Researcher: This site mixes oily side chains with a run of acidic ones, mostly on helices, so a binder has to cover nonpolar surface while accommodating the charges beside it. The target is a pentatricopeptide repeat-containing protein from Selaginella moellendorffii, and the design is a 94-residue minibinder.

Target sequence: MRSCPETNVVSWTAMMASYAQYGHFNISESFFQRIPGRNLVTWNALIAAAAQSGHARLAIELFHEMIVESVEPDEISFMIALAACAHLGLLDLGRSYFASMLVDHGGGLAACKEHYTSMVDLLGRAGQIDAAAELIDTMPFVPGGVSLVAILGSCQTQRDLPRATRAARRLLEIDPRNSSSHVLLSSSLRN

Starting binder: VDLRVLHFFFILRSRYSSVYKKIMKYLAKHLSSDDDEEVVKKLAKPVLNILRKYLSDDVIRRFFSDVGVDGDDDSIESFLSSFVLKYLRWRRRR

Modeller: The structures and outcomes here are all computed predictions, untested by experiment. The binder's helix 1 lies against target residues including H64, I67 and Y97, while its helix 5 and tail face the target's E61, E65 and E69.

Researcher: What happens to affinity when L3->I and I11->V enter the binder's helix 1?

Modeller: Predicted affinity rises, and both swaps are carried forward. I3 rests against the target's R57 and L90 as leucine did, and position 11 still only grazes target S96. The binder's R15 loses its salt bridge to target D104. These contacts don't explain the gain.

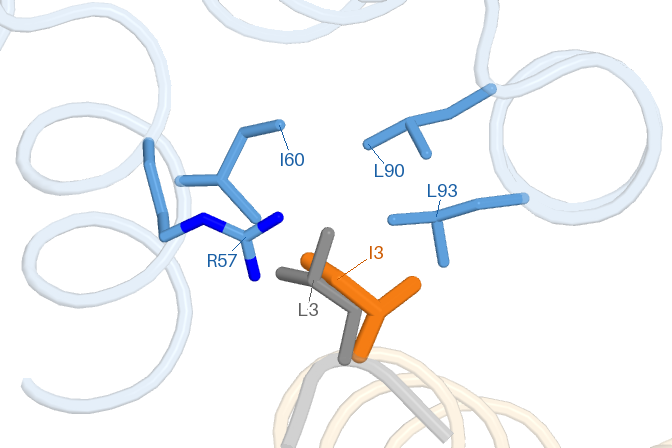
L3->I beside target R57, I60, L90 and L93, with the old side chain gray, the new one orange and target residues blue. In every panel, a dashed line is a polar contact in that particular model; the text follows the consensus of the predictions, so the two can differ.

Researcher: After L6->V in helix 1 and R94->H in the tail, does the binder attach better than the best design so far?

Modeller: No, it is predicted to attach less well. The shorter V6 keeps target H64 but no longer reaches E61. H94 trades a salt bridge with target E69 for contact with W43. Either loss could outweigh the new contacts in the binder's helix 5.

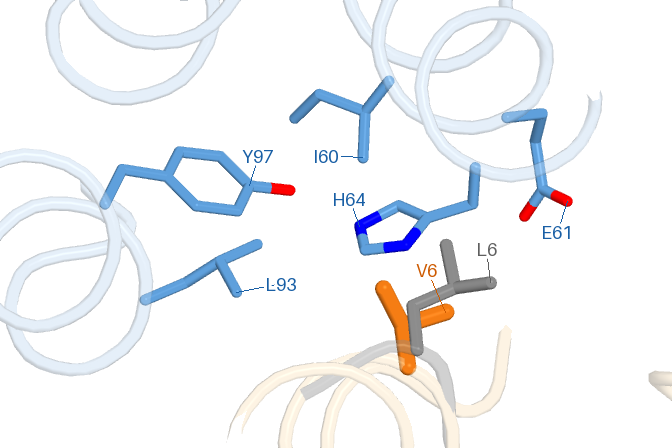
L6->V with target I60, E61 and H64.

Researcher: Is W90->R, in helix 5, affinity-enhancing, reducing or neutral?

Modeller: Affinity-reducing, by prediction. Tryptophan covers the target's H64, E65 and V68. Arginine pairs with E65 and still meets V68, but leaves H64, and the binder's K86 loses its bridge to target E61. A broad ring seems more useful here than another charge.

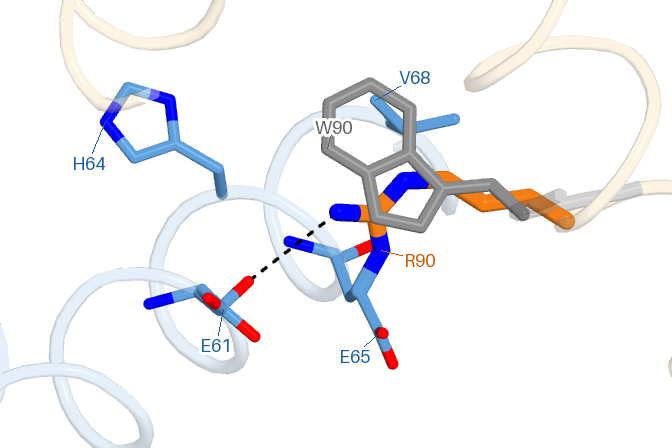
W90->R with target E61, H64, E65 and V68.

Researcher: Does reverting with I3->L make this a weaker binder?

Modeller: Yes, a weaker one is predicted. Both isomers touch the target's R57 and L90, so the contacts offer no reason. Since the binder's V11 stays in place, though, this variant isolates a preference for isoleucine at position 3.

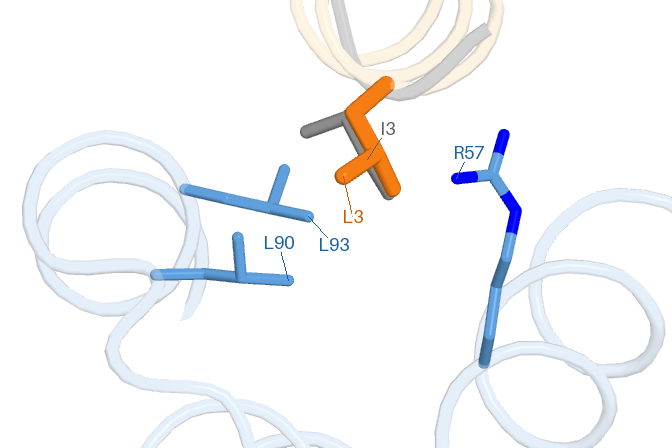
I3->L with target R57, L90 and L93.

Researcher: Is S14->K in helix 1, together with R94->Y, a gain, a loss or neutral for binding?

Modeller: A large predicted loss. S14 only brushes the target's S100 and D104, whereas lysine forms a salt bridge with D104. Y94 hydrogen-bonds to target E65 but cannot keep the charge pairing with E69, and the binder's R93 stops nestling against E65. The new bonds apparently don't compensate, though this variant alone can't divide the blame.

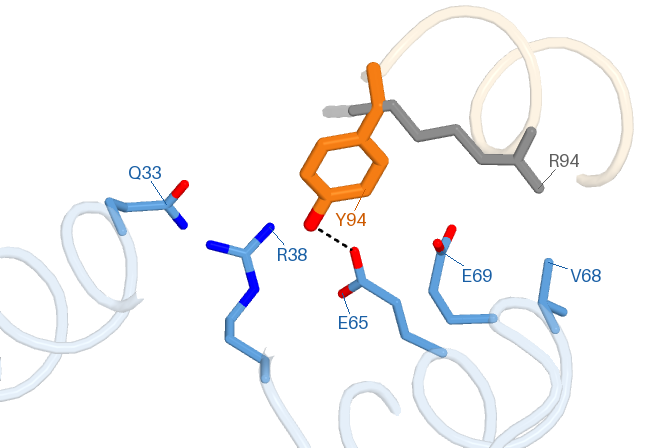
R94->Y with target E65, V68 and E69.

Researcher: Is K86->F, in helix 5, predicted to strengthen or weaken binding?

Modeller: To weaken it greatly. Lysine forms a salt bridge with the target's E61, and phenylalanine has no charge to offer that acid. This is a plausible cause, but the variant can't be placed reliably on the target, so its contacts are unknown.

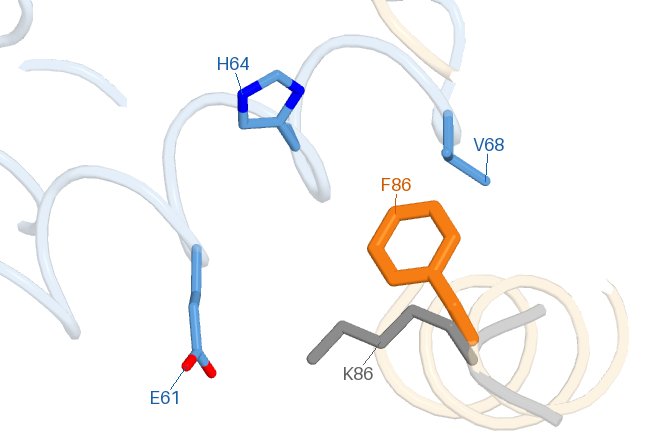
K86->F laid onto the earlier design's pose, with target E61, H64 and V68.

Researcher: What happens to affinity with H7->Q and F10->L, both in helix 1?

Modeller: Computed affinity falls sharply. F10 sits in a pocket formed by the target's F63, H64, I67, F78, S96, Y97 and S100, and leucine reaches only S96, Y97 and S100. Q7 preserves histidine's hydrogen bond to target S96 and its contact with D92, but loses L93. Both swaps give up nonpolar contact, so both may contribute.

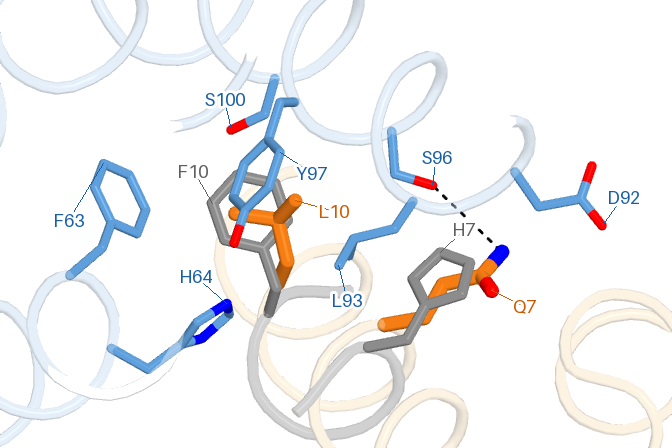
F10->L and H7->Q with target F63, H64, D92, L93, S96 and Y97.

Researcher: After D2->G in helix 1 and R93->V in helix 5, does the binder attach better?

Modeller: No, less well in the model. Removing D2 takes a negative charge away from the target's E61, which ought to ease repulsion. But R93 bridges to the target's E29 and E65, and neither new residue holds a lasting contact. The lost bridges may dominate, or glycine may loosen the helix.

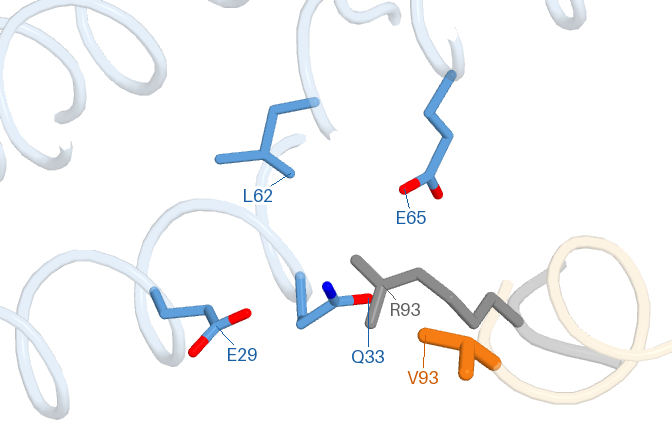
R93->V with target E29, Q33, L62 and E65.

Researcher: How would you categorise F10->V?

Modeller: As strongly affinity-reducing in the prediction. Valine touches only S96 and Y97 of the target's pocket, and the binder's H7 slips off target D92 and L93. Valine is probably too short to fill the space the ring leaves, and new contacts elsewhere don't make up for it.

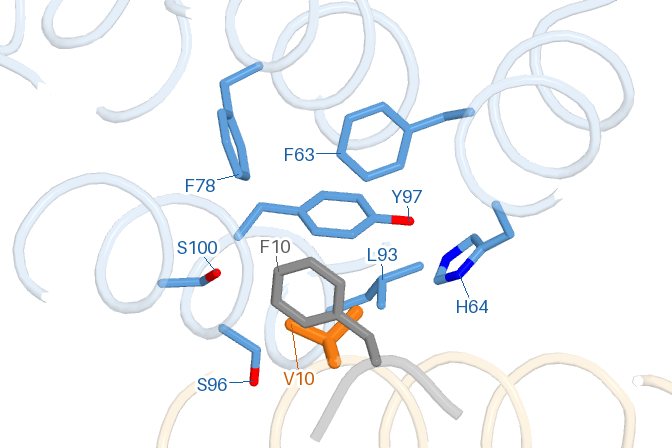
F10->V with target F63, F78, S96 and Y97.

Researcher: Do L6->S and R13->Q, both in helix 1, make a weaker binder?

Modeller: Yes, it is expected to be weaker. Leucine lies against the target's E61 and H64, while small, polar serine just skims H64. Q13 stays on target I67 but gives up arginine's salt bridge with E72. Either change could be responsible.

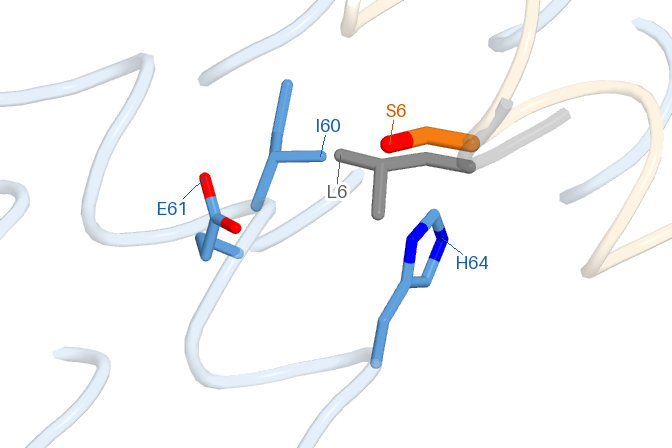
L6->S with target I60, E61 and H64.

Researcher: Gain, loss or neutral for F9->Y with F10->Y, neighbours in helix 1?

Modeller: A large loss in modelled binding. Y9 keeps the target's V68 but lets go of H64 and I67. Y10 retains the pocket contacts and adds a hydrogen bond to target S100. Burying a hydroxyl means stripping away its water, a cost that might go unrepaid at either position.

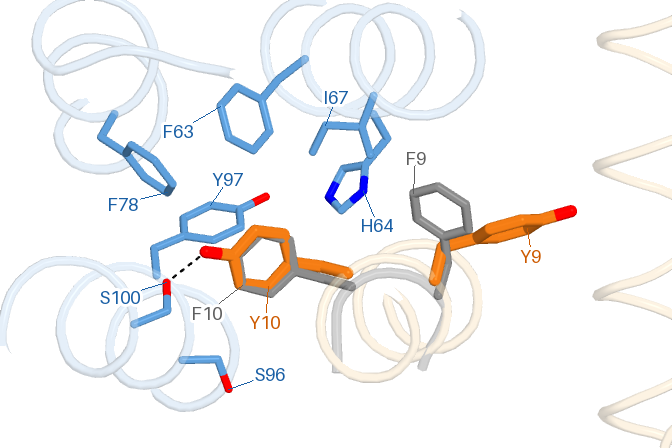
F10->Y and F9->Y with target F63, H64, I67, F78 and S100.

Researcher: Is R94->Y alone predicted to strengthen or weaken binding?

Modeller: To weaken it. Tyrosine touches the target's R38, W43, E65 and E69 and hydrogen-bonds to E65, but the E69 salt bridge is gone. Histidine loses that bridge too, suggesting that charge matters more than breadth of contact at the tail. The drop is milder than with S14->K included, so that swap probably adds harm in the pair.

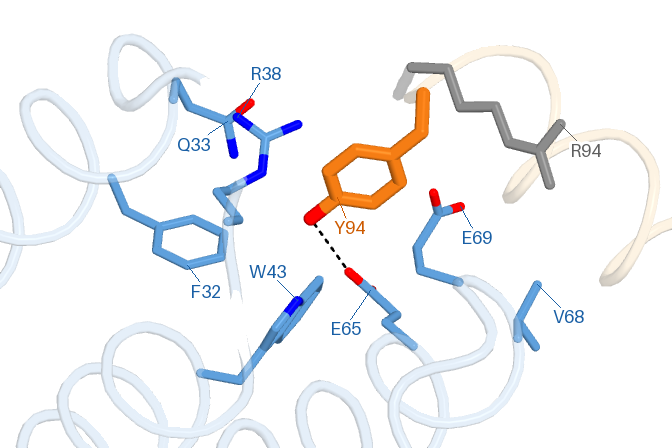
R94->Y with target R38, W43, E65 and E69.

Researcher: What happens to affinity when R13->Y is introduced?

Modeller: Predicted affinity rises, and this becomes the best design so far. Tyrosine keeps the contact with target I67 and replaces the E72 salt bridge by lying against E72 and hydrogen-bonding to it. A ring with a polar tip seems suited to this border between oily and acidic surface. The binder also gains a backbone hydrogen bond between its L6 and target H64, and contact between its Y87 and target V68.

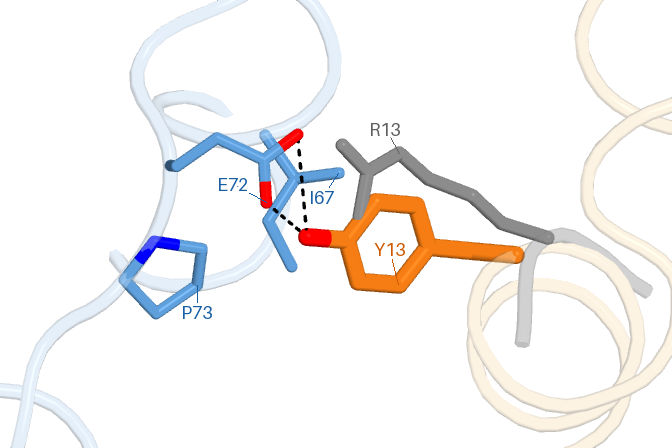
R13->Y with target I67, E72 and P73.

Researcher: With Y13 carried forward, does the binder attach better after A28->K in helix 2?

Modeller: No, predicted binding is about as before, so the swap isn't kept. Neither residue makes sustained contact with the target, which probably explains it. Some contacts shift elsewhere, including loss of the bridge from binder R93 to target E29, without evident cost.

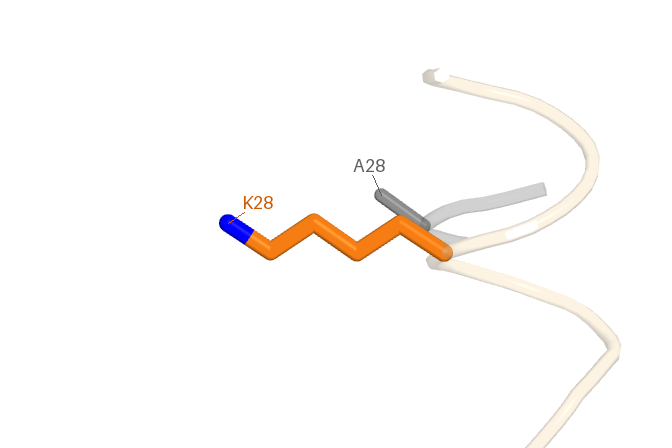
A28->K, with no target residue near enough to be drawn.

Researcher: How would you categorise W90->R now that the binder carries Y13?

Modeller: Again predicted to be affinity-reducing. Arginine pairs with the target's E65 but abandons H64 and V68, and the binder's F9 comes away from target H64 and I67. Tryptophan may help seat its neighbours, since surrounding contacts suffer in both backgrounds.

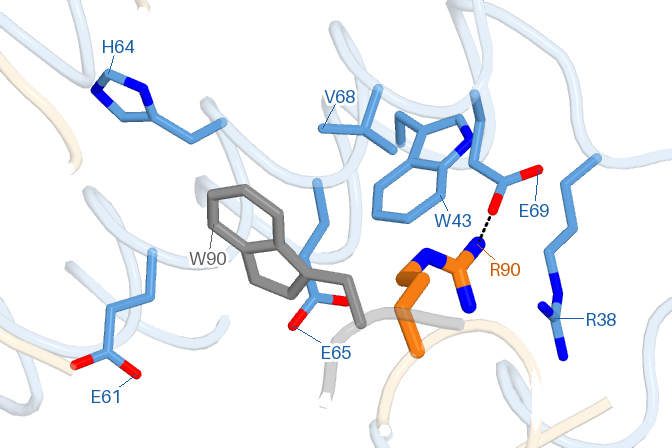
W90->R with target H64, E65, V68 and E69.

Researcher: Does S17->R, in helix 2, make a weaker binder?

Modeller: Not weaker, just equivalent in the model, and serine stays. Serine has no stable partner on the target, while arginine reaches E72 for a salt bridge. Perhaps the cost of desolvating and ordering a flexible side chain cancels the attraction.

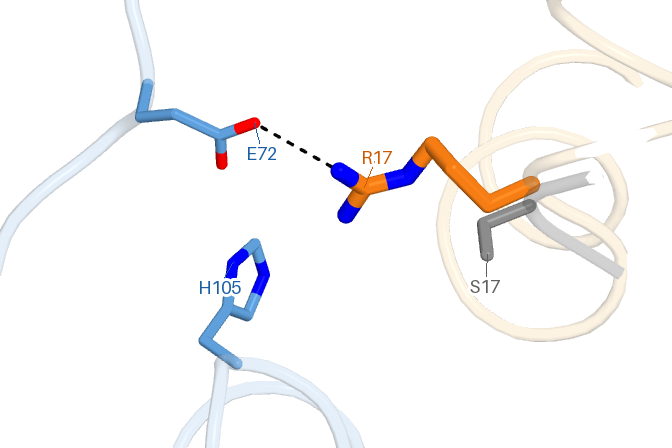
S17->R with target E72 and H105.

Researcher: What label fits F10->M combined with Y87->F in helix 5: gain, loss or neutral?

Modeller: Loss, and a large one is predicted. Methionine meets the target's H64, F78, S96 and Y97 but misses F63, I67 and S100. F87 touches target V68 just as tyrosine does. That points toward poorer filling of the pocket, although the swaps aren't separated.

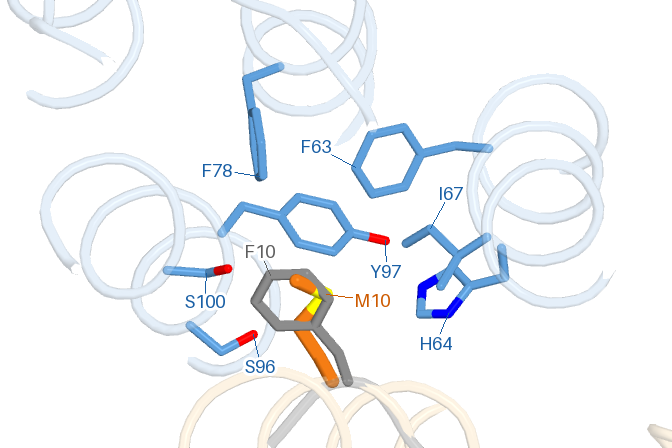
F10->M with target F63, I67, F78, Y97 and S100.

Researcher: Is F10->L by itself predicted to strengthen or weaken binding?

Modeller: To weaken it. Leucine keeps the target's S96 and Y97 but loses F63, I67, F78 and S100. New hydrogen bonds from the binder's Y13 and S14 to target H105 don't make up the difference. Being hydrophobic seems insufficient here without the ring's size and shape.

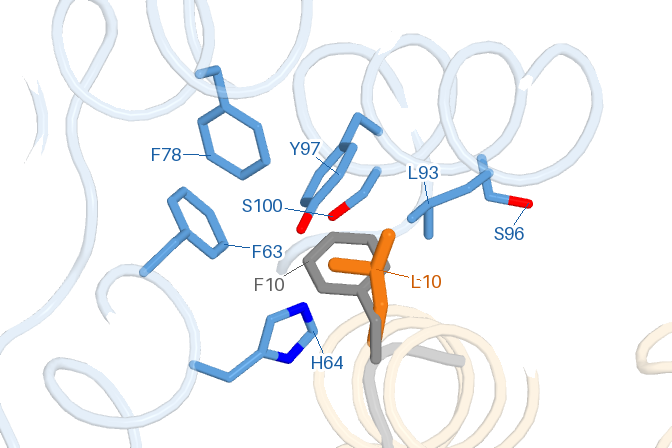
F10->L with target F63, F78, S96, Y97 and S100.

Researcher: Which design is best overall?

Modeller: The one carrying L3->I, I11->V and R13->Y. It is predicted to bind far better than the starting design, and its interface is modelled with confidence.

Final binder: VDIRVLHFFFVLYSRYSSVYKKIMKYLAKHLSSDDDEEVVKKLAKPVLNILRKYLSDDVIRRFFSDVGVDGDDDSIESFLSSFVLKYLRWRRRR

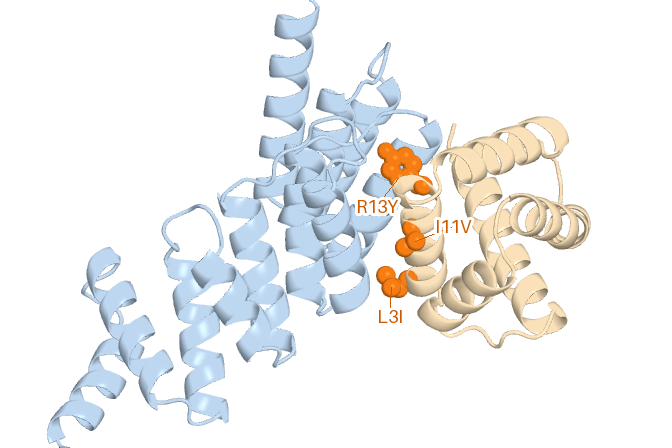
The whole final complex, with the target pale blue, the binder pale orange and the side chains that differ from the start as orange spheres.

Researcher: What does this target want from a binder?

Modeller: The predictions favor an aromatic core with positive charges along its edge. In the binder, that means phenylalanine at 10 for the pocket around the target's F63, F78 and Y97, and tryptophan at 90 across the target's H64, E65 and V68. They prefer isoleucine to leucine at binder position 3, and tyrosine to arginine at 13, where the target's I67 meets E72.

They also favor keeping the binder's K86 and R94 opposite the target's E61 and E69. The binder's nonpolar L6 and F9, hydrogen-bonding H7 and positive R93 look worth keeping too, though that evidence comes only from paired swaps.

They argue against putting a smaller or more flexible side chain at binder position 10, or exchanging the charges at 86 and 94 for rings, and they suggest caution with hydroxyls at 9 and 10. An extra salt bridge or hydrogen bond is no assurance of better predicted binding, especially when it costs a well-seated ring.